The binder covers a patch of the YlxR domain-containing protein from Eubacteriales where strands, loops and short stretches of helix meet. Arginines and lysines make this surface rich in positive charge, while methionines and other nonpolar residues lie among them.

Target sequence: MNRNGLRYGGCELQKKIPLRMCVGCREMRPKRELVRVVCSKDGQISVDLTGKAAGRGAYVCPTEECLKKAVKTRALERAFSQKIEPEVFDRLAAQVEHSKTEPQNSAEEKREAVPDSPNSSANNKEG

Starting sequence of the 70-residue minibinder: PLLSEREYQEMMVRFQREVWRRLERNGLESLWGDIMDRLDKLDQQPYDEERFDRFWRDTMEEIRRRIRQQ

A model of the two together, with the target as the first chain:
């Protein structure tokens, strides 16, 4: 019996969409709409684009506004037990902007074999 | 599972808000990253009510233990 693979590539997957809190605005968003900011054991703070970086992570909306809120309220500082120096903030802001424009589909060919999974539309929680 | 997408999302919201509130009230926000990493691991498996309930209980117990250590 052939699997009707068309549903395989669409939005028919039954996996629940994980939500995470943005520590800047404290709104819940689908995890893939957020960036993970990670603090390594050496205290290096950066944007983790792979999801595999070792260290403590916190999720933030990919906007300068939410990143600034997370710093101004000291949410990131408290979560990492470490001050966020202005130079670190500038680097994070640049990395957040770069994450929005970086094409993941370049010639690496290591992409998952599936074409665009559903664009989830972020279905604003209008429940 | 009978849990709808919205019910699942509501439970995720309640868990994270309660955890953050407890951490913030006690100056323990440094635990947030570890708790989120554990939640990320849990996300790699299909939802299971018993597994999630245990995770919730273990998380609250660790927070309580850390409060006592202050």

Every structure here is computed, and every verdict on binding comes from a predicted interface rather than a measurement.

At the start, the binder's first helix lies along target K16, L19, M21 and M28, and its second helix offers acidic side chains to target R20, K31 and R36. Each trial makes replacements in the running best, initially this starting design, and is compared with it. Replacements always name binder residues.

Are E29→Y and S30→M together likely to harm binding?

Prediction: Yes, they are likely harmful, and neither is kept. In the second helix, Y29 rests against target R78 as the glutamate does, and adds a hydrogen bond. M30 meets target R56, but the backbone hydrogen bond between position 30 and target R78 disappears, and the binder shifts. That rearrangement may be the cost, though neither replacement can be blamed alone.

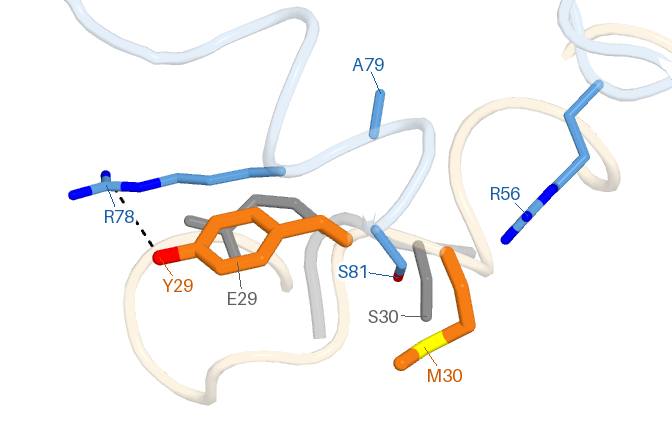
E29→Y and S30→M beside target R56, R78, A79 and S81, with old side chains in gray, new ones in orange and target residues in blue. In every panel, a dashed line is a polar contact in that particular model; the text goes by what most predictions agree on, which may be fewer bonds.

Does the Q9→G variant gain or lose affinity compared with the running best?

Prediction: Neither; modelled affinity is conserved, and Q9 stays. In the first helix, the glutamine leans on target L19, which glycine hardly reaches. Elsewhere, binder E29 gains a salt bridge with target R78, so the lost contact may be either minor or compensated.

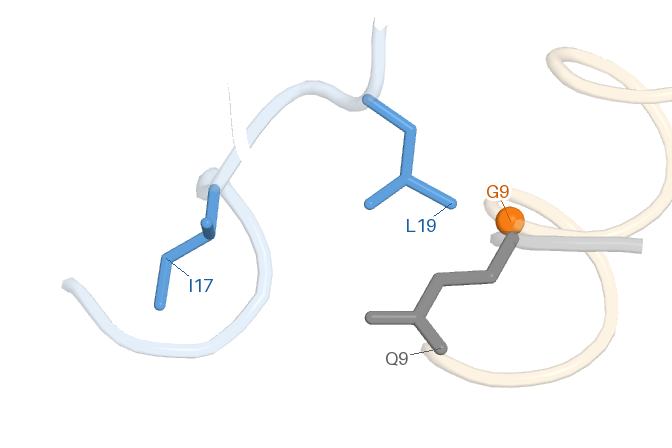
Q9→G with target I17 and L19.

Is E29→M on its own more likely to raise or lower affinity?

Prediction: It is likely to raise affinity, and the variant becomes the running best. Methionine lies against target R78, as glutamate does, and its flexible nonpolar chain may better suit the arginine's hydrocarbon stem. Binder E24 also gains a salt bridge to that arginine, and binder W20 reaches target V23.

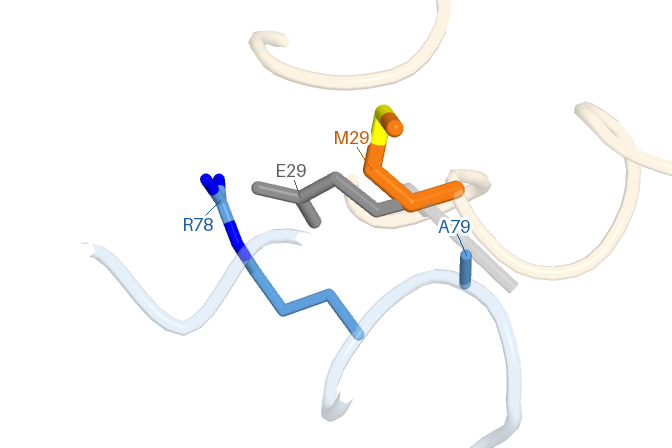
E29→M with target R78 and A79.

With Q16→E and D37→N, would the binder hold the target more firmly?

Prediction: Yes, a firmer hold is expected, and both replacements are carried forward. In the first helix, E16 still contacts target R20 and M28 and bonds to the backbone of target M21, but loses glutamine's bond to the backbone of target L19. In the second helix, N37 trades a salt bridge with target R36 for hydrogen bonds to that residue and the backbone of target G55. This trial alone cannot divide the credit.

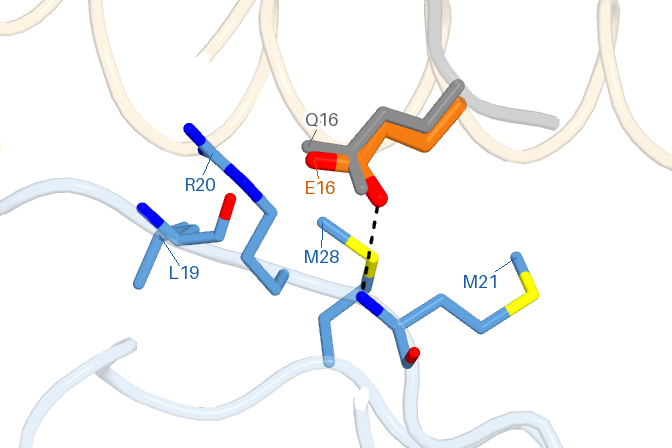
Q16→E with target L19, R20, M21 and M28.

Is Q9→N worth making?

Prediction: Probably not; binding is predicted to fall, so Q9 remains. The shorter amide still touches target L19, while binder L3 loses a backbone hydrogen bond to target K16 and binder E5 loses its packing against target I17. Since glycine is tolerated here, shortening alone is a poor explanation, and the local contacts offer no better one.

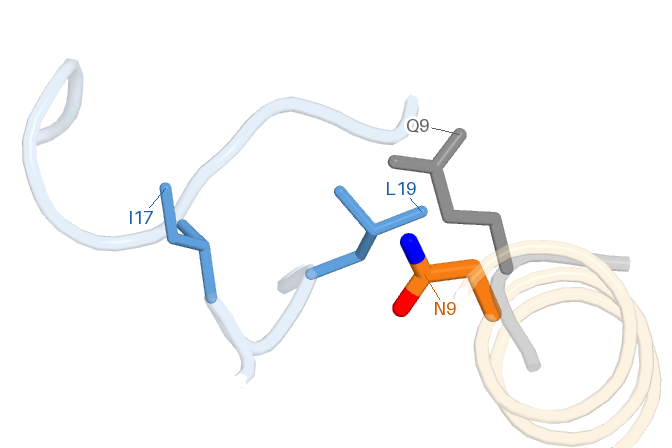
Q9→N with target I17 and L19.

Is the reversal E16→Q likely to harm binding?

Prediction: No, it is likely neutral, and the running best keeps E16. Glutamine recovers the hydrogen bond to the backbone of target L19 and retains the other contacts. Because the reversal changes so little, the earlier gain probably comes from D37→N. Unlike aspartate, asparagine can donate hydrogen bonds as well as accept them, which may suit the backbone at target G55.

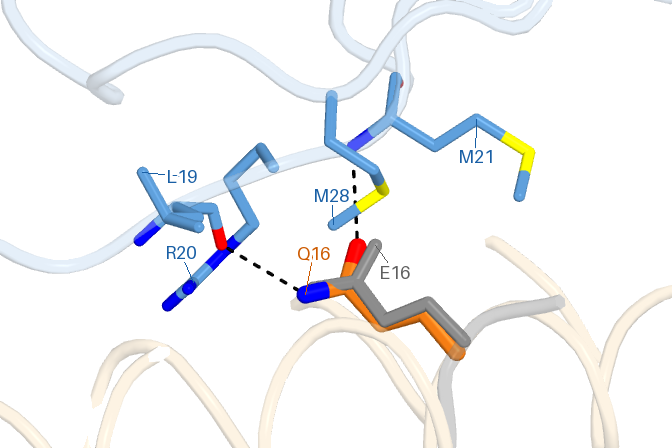
E16→Q with target L19, R20, M21 and M28.

Does a variant with V13→M and E16→R gain or lose affinity against the running best?

Prediction: It loses a great deal of predicted affinity and is set aside. Binder V13 and E16 both touch target M28, but the variant cannot be placed reliably, so its contacts are unknown. Crowding, or repulsion between the new arginine and target R20, is plausible, though neither is tested separately.

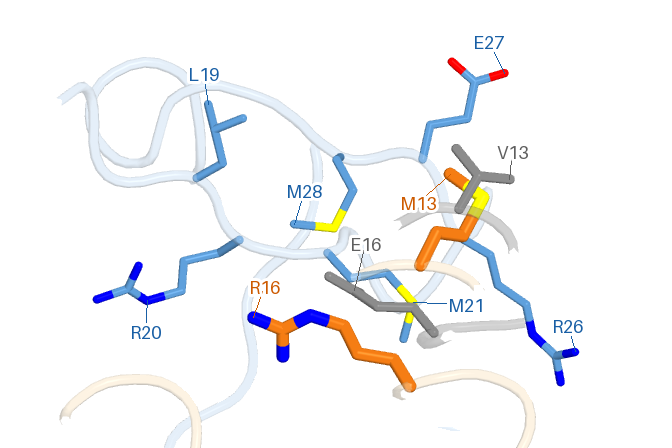
V13→M and E16→R with target L19, R20, M21, R26, E27 and M28.

Which way is affinity likely to move with G33→P?

Prediction: It is likely to rise, and P33 joins the running best. Glycine, in the second helix, only grazes target R56 and G57. The proline ring settles against both and also reaches target A79 and F80. Nearby, target R56 gains a backbone hydrogen bond with binder S30 and a salt bridge with binder D34. Proline often disrupts helices, but here it appears to fill an underused space.

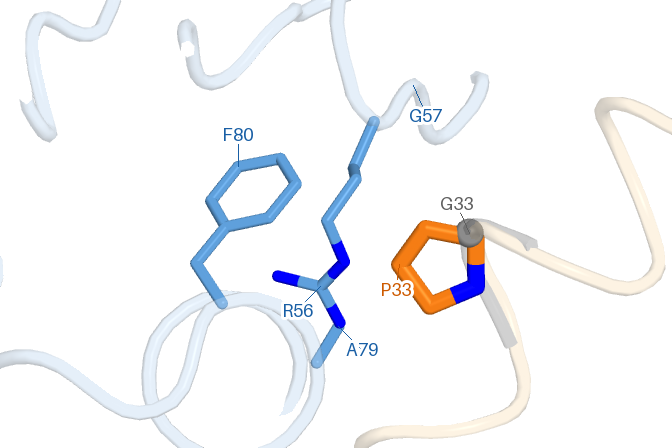
G33→P with target R56, G57, A79 and F80.

Would E24→Y give the binder a firmer grip?

Prediction: No, the modelled grip is about the same, and E24 stays. This first-helix glutamate forms salt bridges with target R26 and R78, whereas tyrosine hydrogen-bonds to the backbone of target T73. The salt bridges therefore seem replaceable, despite the well-matched charges.

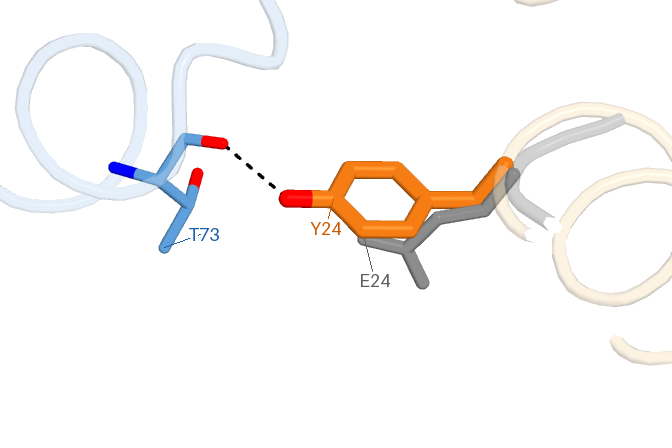
E24→Y with target T73, the old binder laid onto the new pose.

What about E16→F: is it worthwhile?

Prediction: Not for binding; no real change is expected, and it is not adopted. Phenylalanine keeps the contacts with target R20 and M28, and presses against target M21 instead of bonding to its backbone. Nonpolar contact with the methionines may offset that lost bond and some losses elsewhere.

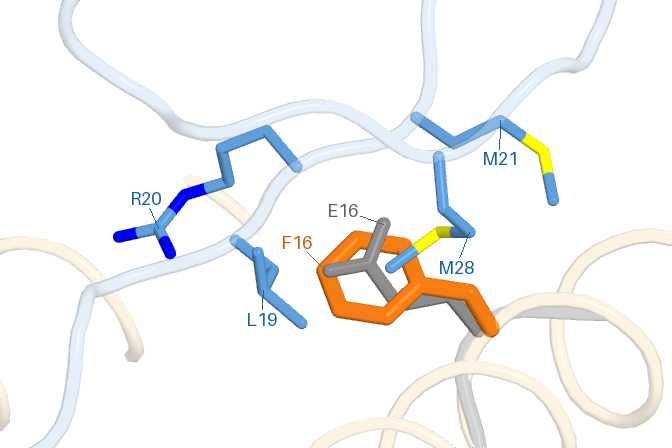
E16→F with target L19, R20, M21 and M28.

Are E16→D and D40→E likely to be harmful as a pair?

Prediction: Yes, likely very harmful, and both are dropped. D16 still bonds to the backbone of target M21 but no longer touches target R20. In the second helix, E40 keeps aspartate's salt bridge to target K31 while losing the bridge to target R20 and the contacts with target Y59. Both replacements preserve charge, which suggests that reach and geometry matter around this arginine, although their effects cannot be separated.

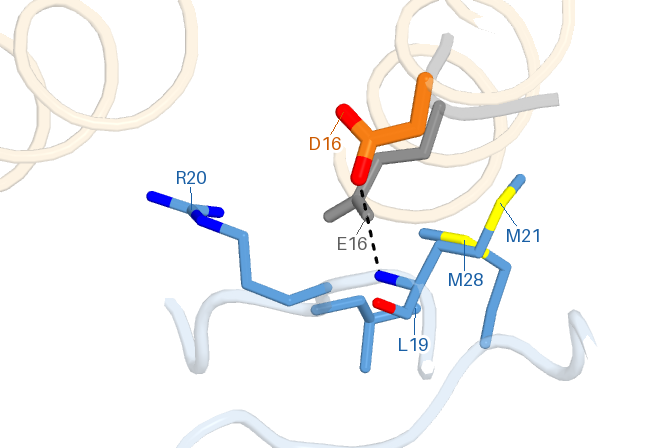
E16→D with target L19, R20, M21 and M28.

Compared with the running best, does R17→V gain or lose affinity?

Prediction: It loses heavily in computed affinity, so R17 is retained. This first-helix arginine lies against target M21, while valine finds no lasting contact. The binder shifts, and its S30 loses the backbone bond to target R78. Arginine's long stem may supply a reach that short, branched valine lacks.

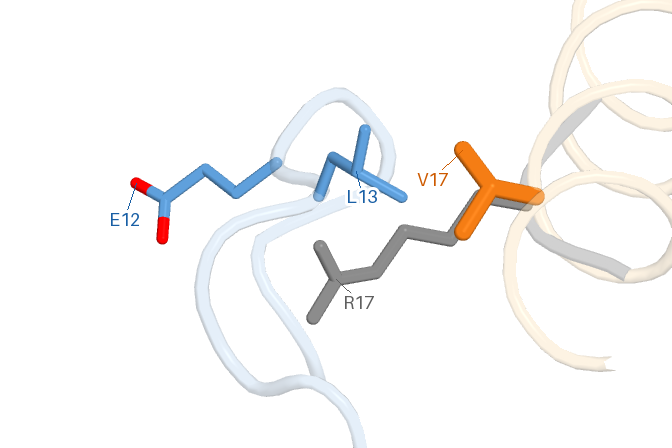
R17→V with target E12 and L13, the old binder laid onto the new pose.

Is M36→Y likely to strengthen or weaken binding?

Prediction: It is likely to weaken binding greatly, and M36 stays. In the second helix, methionine only brushes target R20 and G57, yet the tyrosine variant has no dependable bound arrangement. The rigid ring may be too bulky for this spot, though no contacts are available to confirm it.

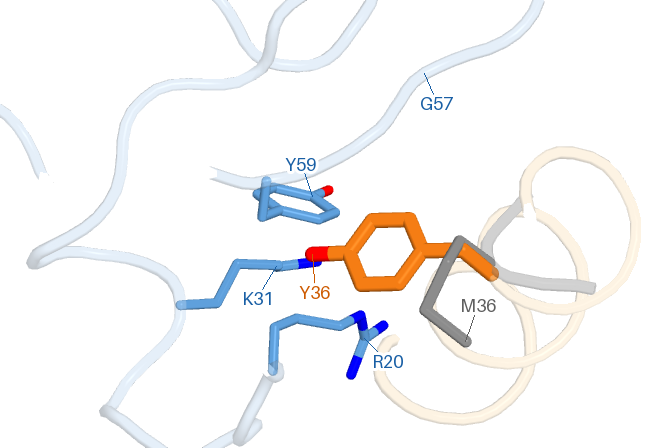
M36→Y with target R20, K31, G57 and Y59, the variant laid onto the earlier design's pose.

If it carried E16→P and P33→D, would the binder hold on more firmly?

Prediction: No, far less firmly in the model, and the pair is discarded. It remains unclear how this variant would sit on the target. Proline at 16 could distort the first helix beside target M21, while aspartate at 33 puts a charge where the ring meets nonpolar target A79 and F80. Either or both could be responsible.

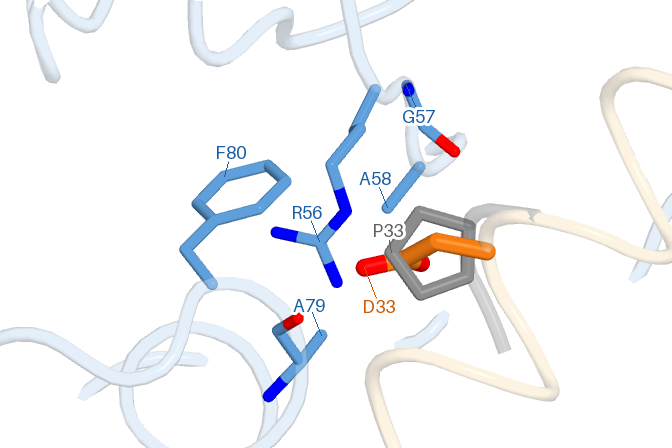
P33→D with target R56, G57, A58, A79 and F80, the variant laid onto the earlier design's pose.

Is there anything to gain from L39→Q?

Prediction: Not in binding, which is expected to stay level, so L39 remains. Both side chains rest on target R20 from the second helix, and the backbone hydrogen bond to it persists. That bond needs no particular side chain, which may explain the tolerance.

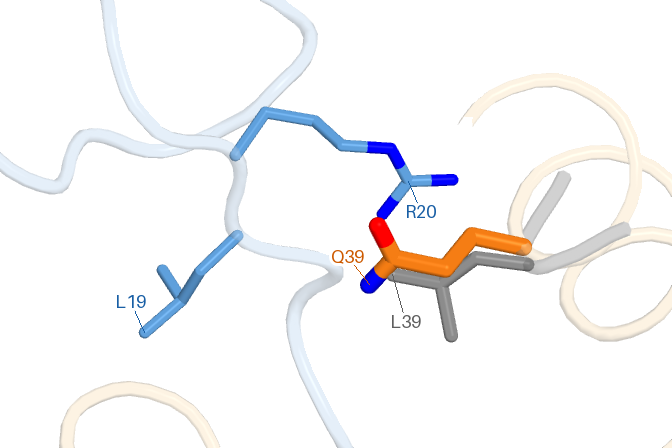
L39→Q with target L19 and R20.

Are Y8→F and V13→A likely to hurt binding?

Prediction: No, they are likely neutral, and the running best is unchanged. In the first helix, F8 keeps tyrosine's contact with target K16, and A13 keeps valine's with target M28. The hydroxyl and the extra bulk seem dispensable, at least when removed together.

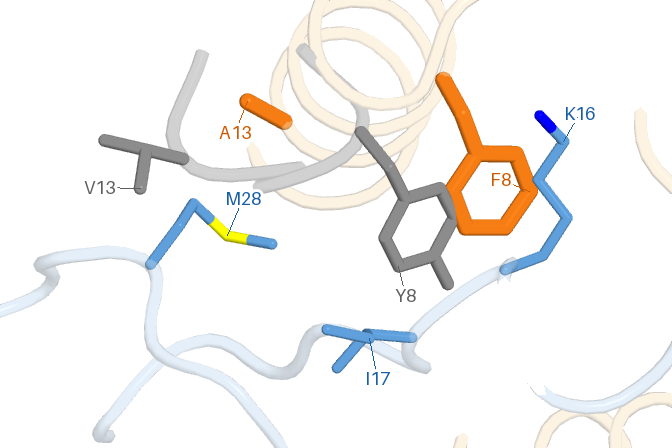
Y8→F and V13→A with target K16, I17 and M28.

Does D43→Y gain or lose affinity relative to the running best?

Prediction: It loses predicted affinity and is not kept. Tyrosine still touches target P18 and R20 from the second helix, but cannot form aspartate's salt bridges with target R20 and K31. These basic residues appear to prefer an opposing charge to a larger contact surface.

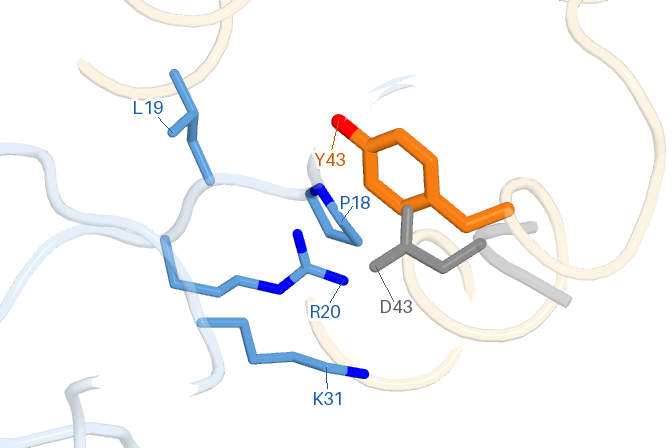
D43→Y with target P18, L19, R20 and K31.

Is affinity likely to rise or fall with D34→E?

Prediction: Likely neither; computed affinity holds, and D34 stays. The aspartate, in the second helix, forms a salt bridge with target R56, while the longer glutamate makes no consistent target contact. Binder S30 also loses its bond to that arginine, so these interactions seem to contribute little.

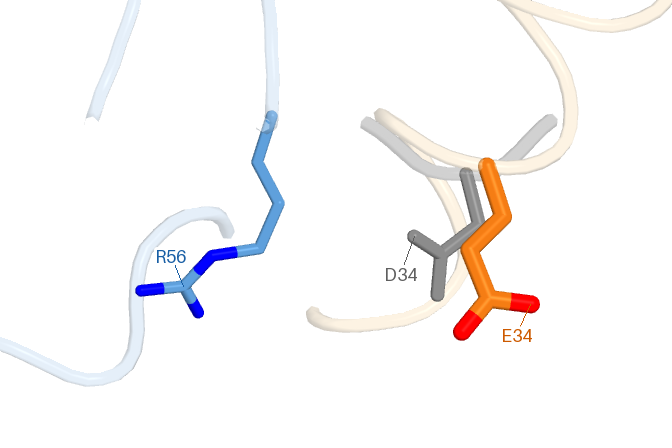
D34→E with target R56.

The best design overall carries Q16→E, E29→M, G33→P and D37→N. It is predicted to bind far better than the starting design, and its interface is modelled with confidence.

Final sequence: PLLSEREYQEMMVRFEREVWRRLERNGLMSLWPDIMNRLDKLDQQPYDEERFDRFWRDTMEEIRRRIRQQ

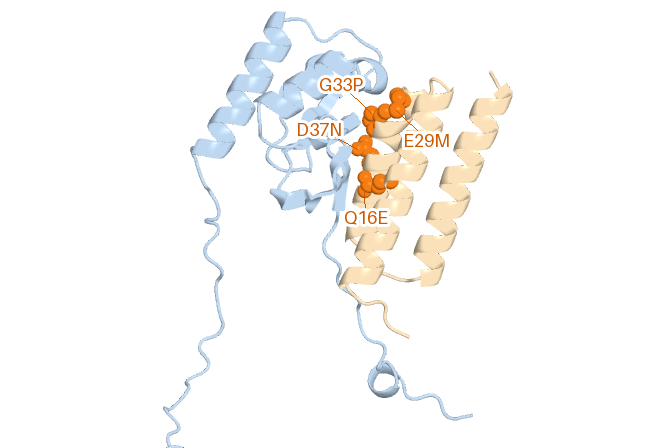
The whole final complex, with the target in pale blue, the binder in pale orange and the side chains that differ from the start as orange spheres.

Against this target, the predictions favor a binder that combines well-placed acids with close nonpolar contact. In the second helix, they favor aspartates at 40 and 43, facing target R20 and K31, although only 43 is tested alone. They also favor methionine at 29 against target R78, proline at 33 against target G57, A79 and F80, and probably asparagine at 37 between target R36 and G55. In the first helix, they favor the long side chain of binder R17 on target M21. Binder W20 and W32 cover target M21 and V23, but neither is varied.

The predictions leave more freedom at binder positions 8, 13, 24, 34 and 39, and position 16 accepts glutamate, glutamine or phenylalanine. They argue against asparagine at 9, valine at 17 and tyrosine at 36 or 43. They also disfavor the binder pairs Y29 with M30, M13 with R16, P16 with D33, and D16 with E40, the last a warning that keeping a charge is not enough when its reach changes.